Q: What is the target, and where does the binder sit?

A: It is a gamma-glutamylcyclotransferase from Arcobacteraceae, possibly just one domain of it. The site combines helices, strands and loops, with a mixture of charged, polar and aromatic side chains. All structures and binding effects here are computed, and would take experiments to confirm.

Q: The target sequence is: MYYFAYGSNMSSKRLNARIKAIKFANGKLLKHKLKFHKASKDGSGKCNAFETEDLNDFVLGVVYEIDKNNLNNLDIFEGKGHGYDRKEVEITLENMTKINAIIYYATKTDDSLLPYDWYLKHVLFGAKENELEENYINFIQEISSKEDLDKLREQKELKIYN

The starting design, a 67-residue minibinder, is: MTPEEFEEELREYTRNALEVGLASAKQFDDEDAIRAARRALANLDELDIEEMRAIARAILESLDFDV

Predicted structure:
């Protein structure tokens, strides 16, 4: 089955700590905007694919093939029922074919939130690793973020890139 | 769904939550959490419904979710 990652799970180093997944293709999700407004217990904003009605809105990401037997573990990792939920969506691939994939979308949001610097780094690393288009990478780089005062958390989050 | 089917689904959900909690504990080098998760996994087949609910809830409340 296919899973579309648009946040920190675009980083293969971060995803491999969570589940076994095989990159299938880069993809585009139409009628959605990338926002960093999912309310988190740590006071920061996390990624969401925010659904809109505008065909000019899109989210870029990575389609992974996953074993159907790992879906329950992925649901728990992604916080299904705890600020995220799962839906099936249509993804347009770079070769213009279309496939169905699951995504996780935020059910608790606050537009006043900012992501922590370390979370944005995960998303940027994944976007660059997968060679997403430069304009999209620049858009992510320009997202306002804030310092996490818990420096131990920041260090532990980023150690996978050392 | 029978009561037995519900208990087995809850046991499998609790196993999955413990595996996620263990992975998180390892990522953050939390040795106490690693030990607790491993012990609960080893004893999972002997836990009753209320114990499993308490464990799953505690793990999910301790996690901070992102995508």
């Amino acid at each position: 089955m296919y899973y579309f990652a648009y946040g920190s799970n675009m980083s293969s180093k971060r995803l491999n700590a969570r589940i076994k997944a095989i990159k299938f293709a880069n993809g585009k999700l139409l009628k959605h905007k990338l926002k960093f407004h999912k309310a988190s217990k740590d006071g920061s904003g996390k990624c969401n694919a925010f659904e809109t009605e505008d065909l000019n809105d899109f989210v870029l990401g990575v389609v992974y093939e996953i074993d159907k037997n790992n879906l329950n573990n992925l649901d728990i990792f992604e916080g299904k029922g705890h600020g995220y939920d799962r839906k099936e969506v249509e993804i347009t691939l770079e070769n213009m074919t279309k496939i169905n994939a699951i995504i996780y979308y935020a059910t608790k949001t606050d537009d006043s939130l900012l992501p922590y610097d370390w979370y944005l780094k995960h998303v940027l690393f994944g976007a660059k690793e997968n060679e997403l288009e430069e304009n999209y990478i620049n858009f992510i780089q320009e997202i306002s973020s804030k310092e996490d005062l818990d420096k131990l958390r920041e260090q532990k989050e980023l150690k996978i890139y050392n | 769904m029978t009561p037995e089917e519900f208990e087995e689904e809850l046991r499998e959900y609790t196993r999955n939550a413990l595996e996620v909690g263990l992975a998180s504990a390892k990522q953050f080098d939390d040795e106490d959490a690693i030990r607790a998760a491993r012990r609960a996994l080893a004893n999972l087949d002997e836990l009753d419904i209320e114990e499993m609910r308490a464990i799953a809830r505690a793990i999910l409340e301790s996690l901070d979710f992102d995508v």

How do they meet?

A: The binder's first helix lies against the target's Asn73, Ile76 and Phe77 and reaches toward Lys156. Its third helix passes the target's Lys41 and His82, and its tail, ending at Val67, runs toward the target's Ser8. This design is the current lead.

Q: What happens with tyrosine in place of the binder's Asp64 and isoleucine in place of Asp66?

A: The variant ranks far lower. Asp64 hydrogen-bonds to the target's Ser40 and the backbone of Lys41 and Asp42, while Asp66 forms salt bridges with the target's Arg14 and Arg18. Removing both tail carboxylates may cost too much polar contact, but the variant's placement is too uncertain to tell.

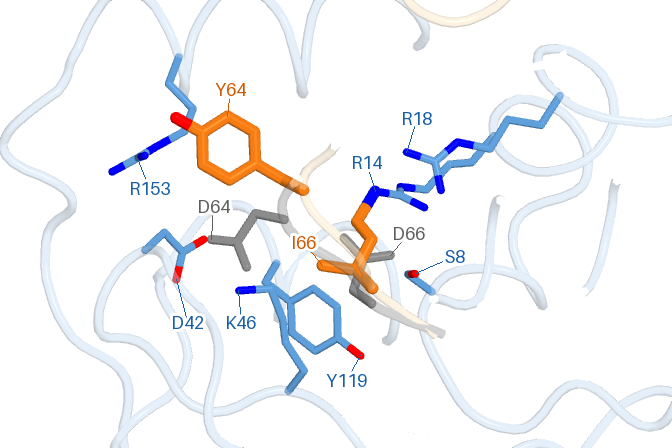
Isoleucine in place of Asp66 and tyrosine in place of Asp64, with old side chains gray, new ones orange, and target residues such as Arg14, Arg18 and Asp42 blue. Throughout, dashed lines are the polar contacts of just the one model drawn; the text goes by what most predictions agree on, which may be fewer bonds.

Q: And glutamine in place of Glu61, with asparagine in place of Asp66?

A: The modelled interaction is essentially unchanged, and the lead stays. Position 61, in the third helix, keeps its backbone hydrogen bond to the target's Lys41. Asn66 gives up the salt bridges but still rests against the target's Lys46 and Tyr119, suggesting that the charge is dispensable in this pairing.

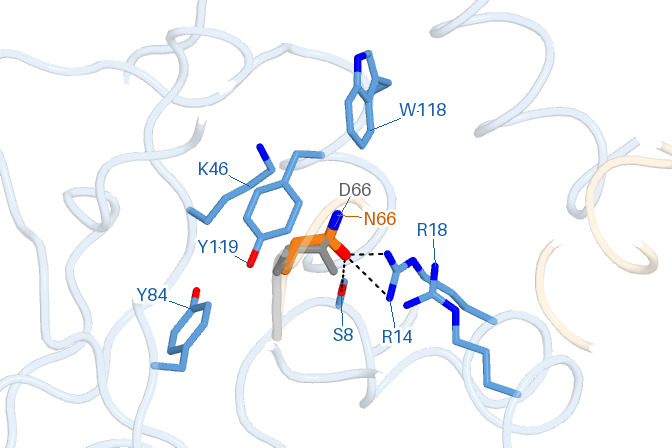
Asparagine in place of Asp66, near the target's Arg14, Arg18, Lys46 and Tyr119.

Q: In the first helix, what about valine in place of Asn16 and aspartate in place of Ala23?

A: This ranks about level with the lead, which is retained. Val16 adds the target's Ile76 to the existing contact with Asn73, while Asp23 loses alanine's contact with the target's Phe77 and only grazes Ala17. The changes may offset each other.

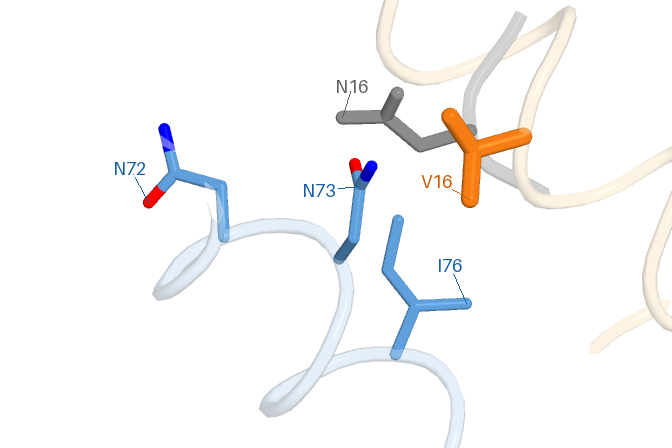
Valine in place of Asn16, beside the target's Asn72, Asn73 and Ile76.

Q: Glutamine in place of Phe28, together with arginine in place of Asp66?

A: That is a predicted loss. Phe28, in the first helix, lies against the target's Lys156 and Glu157, whereas glutamine only brushes Lys156. Arg66 gains a salt bridge to the target's Glu157 but brings positive charge close to Arg14 and Arg18. Repulsion and lost packing could both contribute.

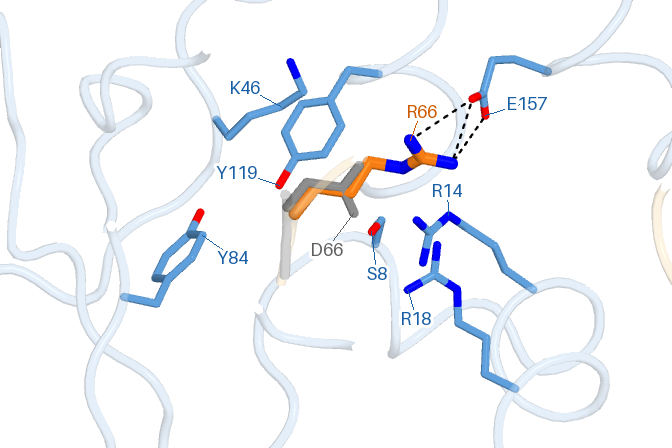
Arginine in place of Asp66, near the target's Arg14, Arg18 and Glu157.

Q: How does glutamate in place of Asp64 fare with asparagine in place of Asp66?

A: There is no clear predicted change, so neither is kept. Glu64 preserves the hydrogen bond to the target's Ser40 and reaches Lys46 for a salt bridge. Asn66 again loses its arginine salt bridges, though its backbone bonds to the target's Ser8 and Arg18.

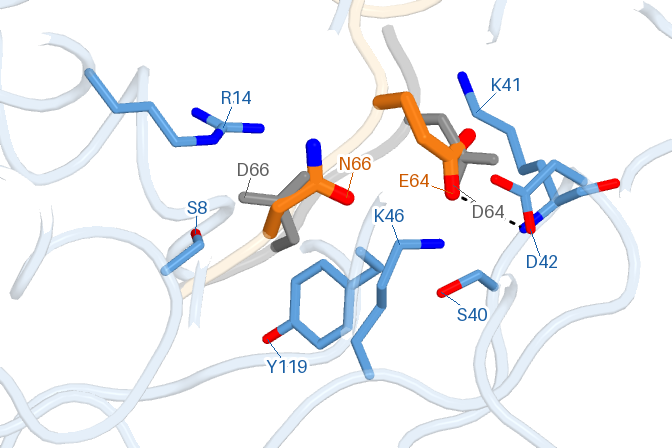
Asparagine in place of Asp66 and glutamate in place of Asp64, with the target's Ser8, Ser40 and Lys46.

Q: What of lysine in place of Asp29 and proline in place of Leu63?

A: The predicted loss is large, and the variant finds no reliable position on the target. Asp29, in a loop, forms a salt bridge with the target's Lys159, which lysine could repel. Leu63 bonds through its backbone to the target's Lys41, and proline might distort the tail there. Either could be responsible.

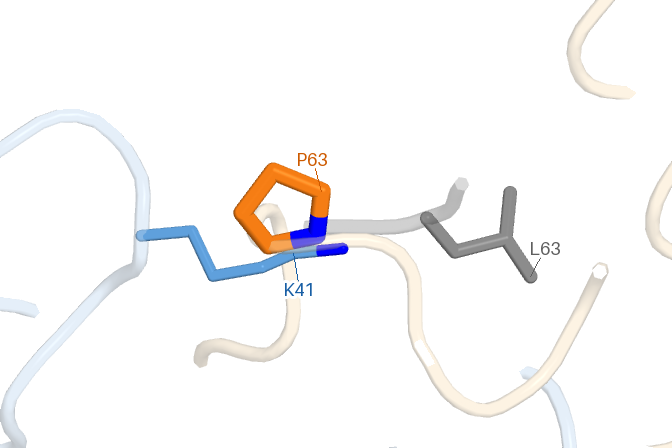
Proline in place of Leu63 near the target's Lys41, with the variant laid onto the earlier design's pose.

Q: Suppose the only substitution is glycine in place of Val67.

A: The modelled interaction gets weaker. Valine nestles among the target's Tyr6, Cys47, Glu78 and Tyr84. Glycine keeps the backbone pairing with the target's Ser8 but leaves that pocket empty, so side-chain filling appears to matter.

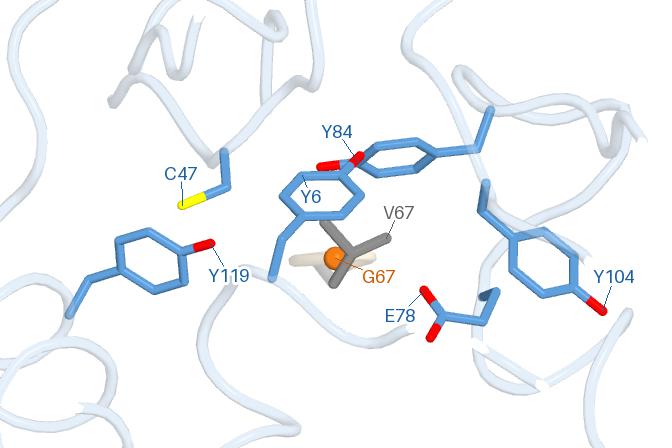
Glycine in place of Val67, among the target's Tyr6, Cys47, Glu78 and Tyr84.

Q: And tyrosine in place of Gln27, in the first helix?

A: This brings a large predicted gain and becomes the current lead. Glutamine offers only a backbone hydrogen bond to the target's Lys159. Tyrosine instead contacts the target's Ala17, Glu157 and Ile160, and hydrogen-bonds to both the side chain and backbone of Glu157. A ring with a polar tip seems well matched to this partly nonpolar, partly charged patch.

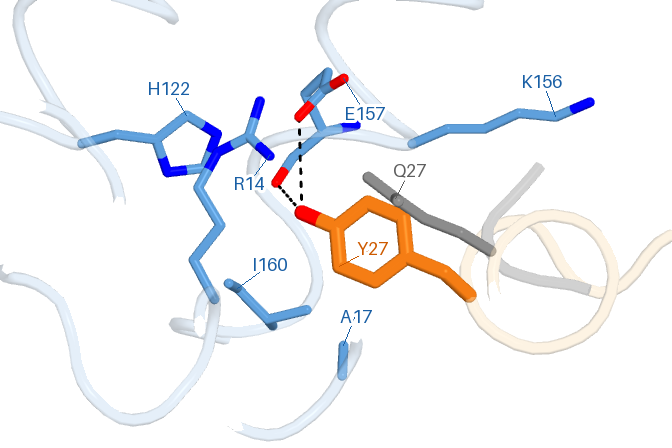
Tyrosine in place of Gln27, with the target's Ala17, Glu157 and Ile160.

Q: Building on that, what about tyrosine in place of Phe28 and asparagine in place of Val67?

A: The variant ranks lower than the Tyr27 lead. Tyr28 gains a hydrogen bond to the target's Glu157 but loses contact with Lys156. Asn67 bonds to the target's Glu78 and the backbone of Tyr104, yet no longer fits snugly against Cys47 and Glu78. The new bonds apparently fail to repay the lost packing.

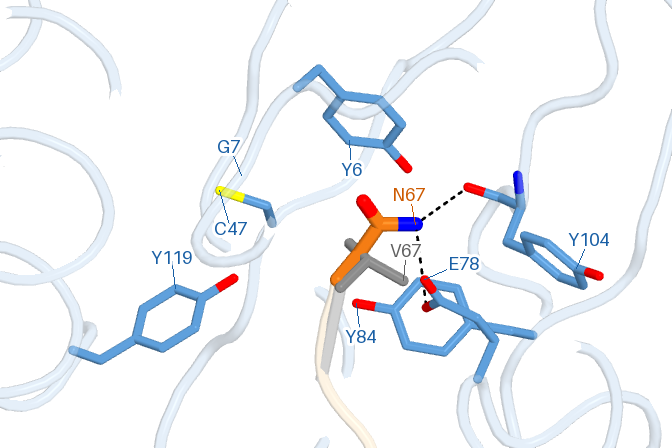
Asparagine in place of Val67, near the target's Cys47, Glu78 and Tyr104.

Q: In the binder's second helix, proline in place of Glu31 and glycine in place of Ala40?

A: The modelled interaction gets stronger, and both join the current lead. Neither position touches the target steadily, before or after, so contacts do not explain the gain. An effect on the binder's own shape is possible.

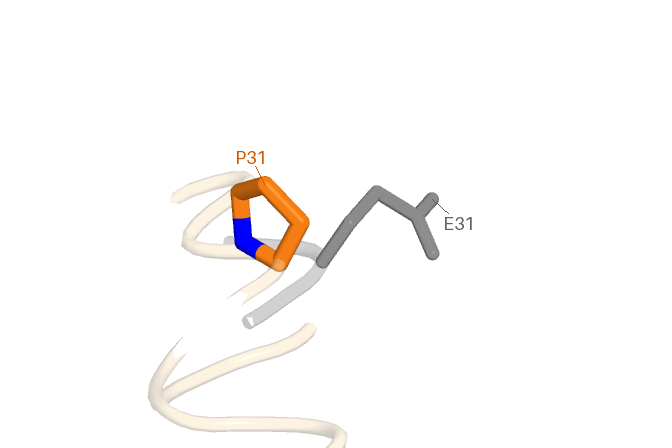
Proline in place of Glu31, with no target residue close enough to be drawn.

Q: Next door, arginine in place of Asp32?

A: The ranking hardly moves, and Asp32 stays. Neither side chain makes lasting contact with the target, which probably explains why reversing the charge matters so little.

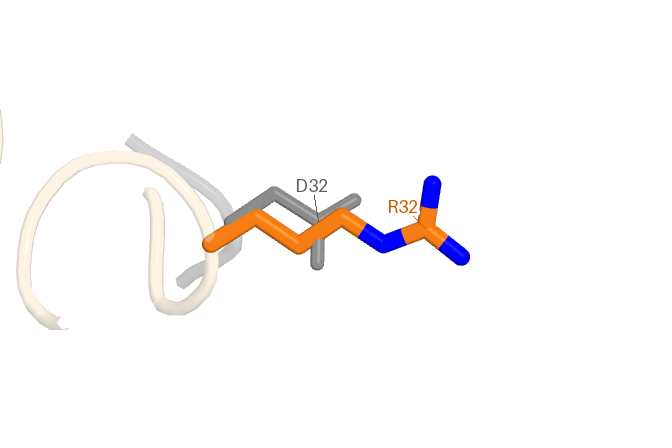
Arginine in place of Asp32, with no target residue near enough to show.

Q: What does methionine in place of Phe28 do?

A: It leaves the modelled interaction much as it is, so phenylalanine remains. Methionine keeps the packing and backbone hydrogen bond with the target's Lys156 while losing touch with Glu157. An aromatic ring seems unnecessary here.

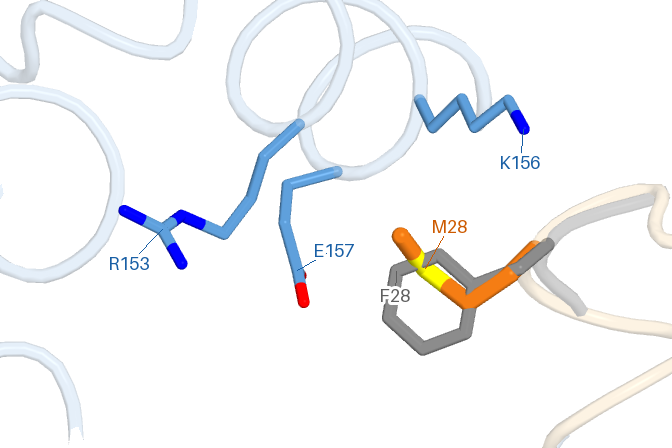
Methionine in place of Phe28, beside the target's Lys156 and Glu157.

Q: And asparagine in place of Val67 by itself?

A: The modelled interaction gets much weaker. Asparagine again trades packing against the target's Cys47 and Glu78 for hydrogen bonds, and the binder's Tyr27 loses some of its contact with the target's Glu157. Together with the glycine result, this suggests a pocket that prefers nonpolar bulk.

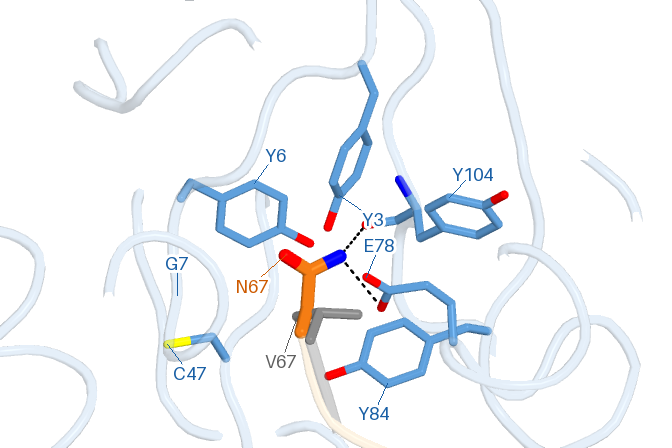
Asparagine in place of Val67, amid the target's Tyr6, Cys47, Glu78 and Tyr84.

Q: In the third helix, glycine in place of Leu60?

A: A large predicted loss follows. Leucine leans on the target's His82, whereas glycine merely skims Lys41. Besides removing that contact, glycine may loosen the helix leading into the tail.

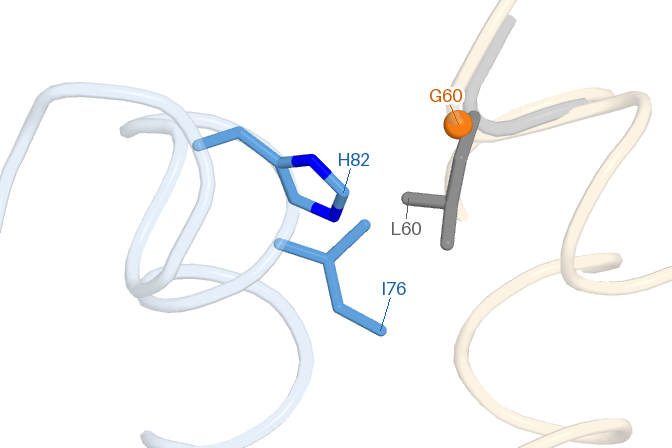
Glycine in place of Leu60, near the target's Ile76 and His82.

Q: What about valine in place of Leu63?

A: That ranks far below the lead. The backbone hydrogen bond to the target's Lys41 disappears, leaving only faint contact, and the binder's Asp64 no longer rests against the target's Asp42. Valine branches close to the backbone and may alter the tail's path.

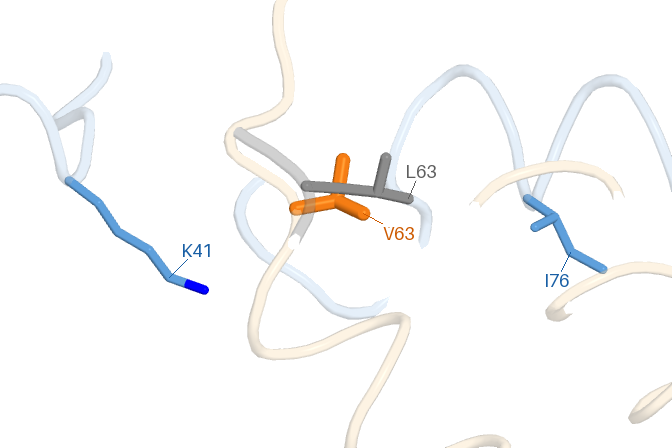
Valine in place of Leu63, with the target's Lys41 and Ile76.

Q: Alanine in place of Phe65, along with valine in place of Asp66?

A: The modelled interaction weakens sharply. Phe65 spans the target's Glu78, Gly79, His82 and Tyr84, of which alanine reaches only Glu78. Val66 stays against the target's Lys46 and Tyr119 but loses the bonds to Ser8, Arg14 and Arg18. The blame cannot be divided between them.

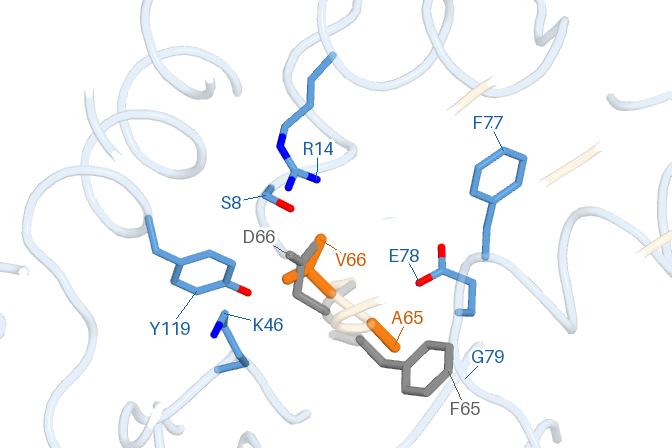
Valine in place of Asp66 and alanine in place of Phe65, near the target's Arg14, Lys46, Glu78 and Gly79.

Q: How about methionine in place of Tyr27 and tyrosine in place of Asp66?

A: Together they give a large predicted loss. Met27 retains contact with the target's Ala17 but not Glu157 or Ile160. Tyr66 adds contact with the target's Trp118 and a hydrogen bond to Glu157, while giving up the salt bridges. Losing Tyr27 is a likely factor, though bulk at 66 may hurt too.

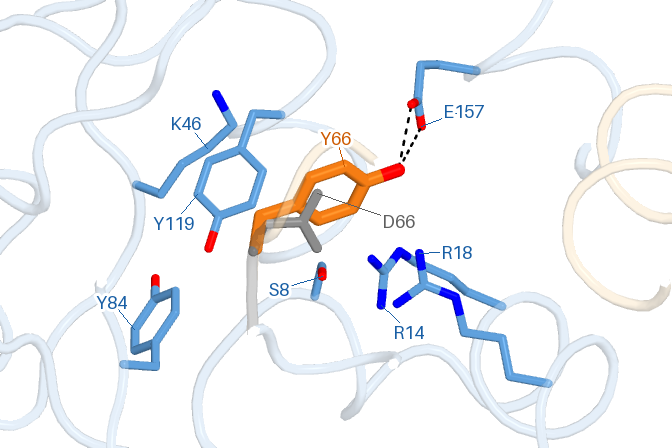
Tyrosine in place of Asp66, with the target's Arg14, Arg18, Tyr119 and Glu157.

Q: Valine in place of Ala56 and alanine in place of Glu61, both in the third helix?

A: The variant ranks higher and becomes the current lead. Position 56 has no steady target contact either way, and Ala61 keeps the backbone hydrogen bond to the target's Lys41. The binder's Leu60 gains its own backbone bond to Lys41, while Asp64 stops packing against that lysine. The helix end may sit better, but neither substitution can be credited alone.

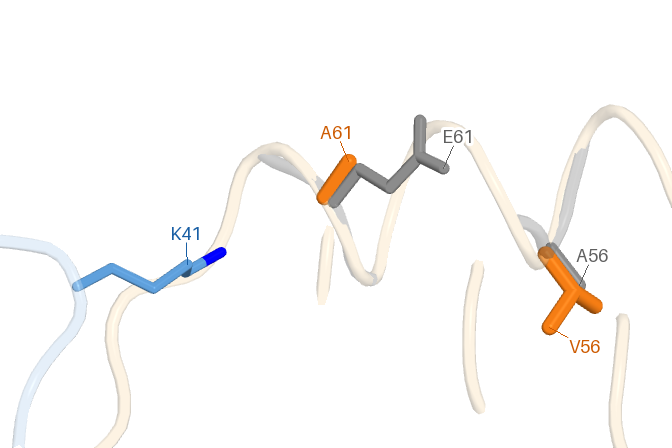
Alanine in place of Glu61 and valine in place of Ala56, with the target's Lys41.

Q: And glutamate in place of Asn16, with histidine in place of Phe65?

A: The predicted loss is large. Glu16 shifts from the target's Asn73 to Asn72. His65 hydrogen-bonds to the backbone of the target's Phe77 and Gly79, but loses phenylalanine's contact with His82 and its backbone bond to Lys38. A more polar ring may suit this surface poorly, although Glu16 could share the cost.

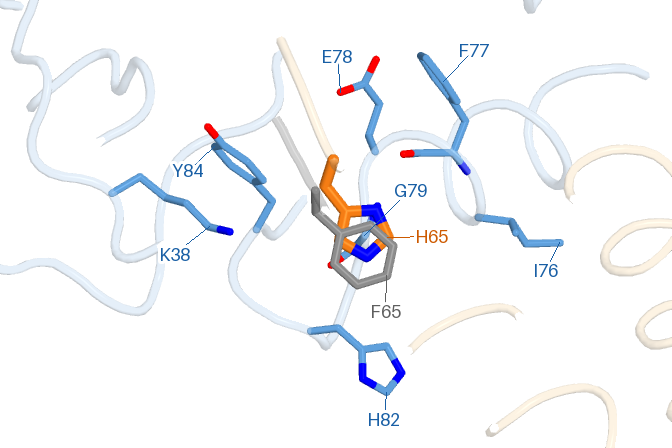
Histidine in place of Phe65, near the target's Lys38, Phe77, Gly79 and His82.

Q: Which design comes out best overall?

A: The one carrying Tyr27, Pro31, Gly40, Val56 and Ala61. It ranks far higher than the start and has a confidently predicted interface.

Its sequence is: MTPEEFEEELREYTRNALEVGLASAKYFDDPDAIRAARRGLANLDELDIEEMRAIVRAILASLDFDV

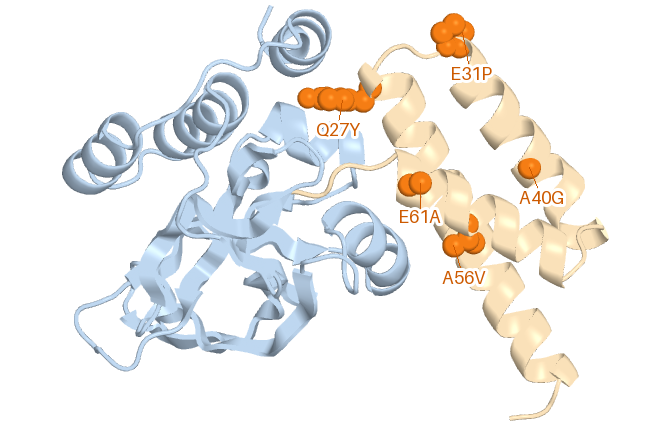
The final complex, with the target pale blue, the binder pale orange, and side chains that differ from the start as orange spheres.

Q: What does this target want from a binder?

A: The predictions favor a first helix lying along the target's Ile76 and Phe77, with tyrosine at binder position 27 meeting the target's Ala17, Glu157 and Ile160. Position 28 accepts phenylalanine or methionine against the target's Lys156.

At the other end, they favor leucine at binder positions 60 and 63, with the backbone hydrogen-bonding to the target's Lys41. The tail does best with an acidic residue at 64, phenylalanine at 65, and aspartate or asparagine at 66, though that evidence comes from paired substitutions. Valine at 67 fills the pocket by the target's Tyr6, Cys47 and Tyr84.

They disfavor glycine at 60 or 67, valine at 63 and asparagine at 67. Positive, bulky or nonpolar side chains at 66 also look risky, as does trading snug nonpolar packing for extra hydrogen bonds.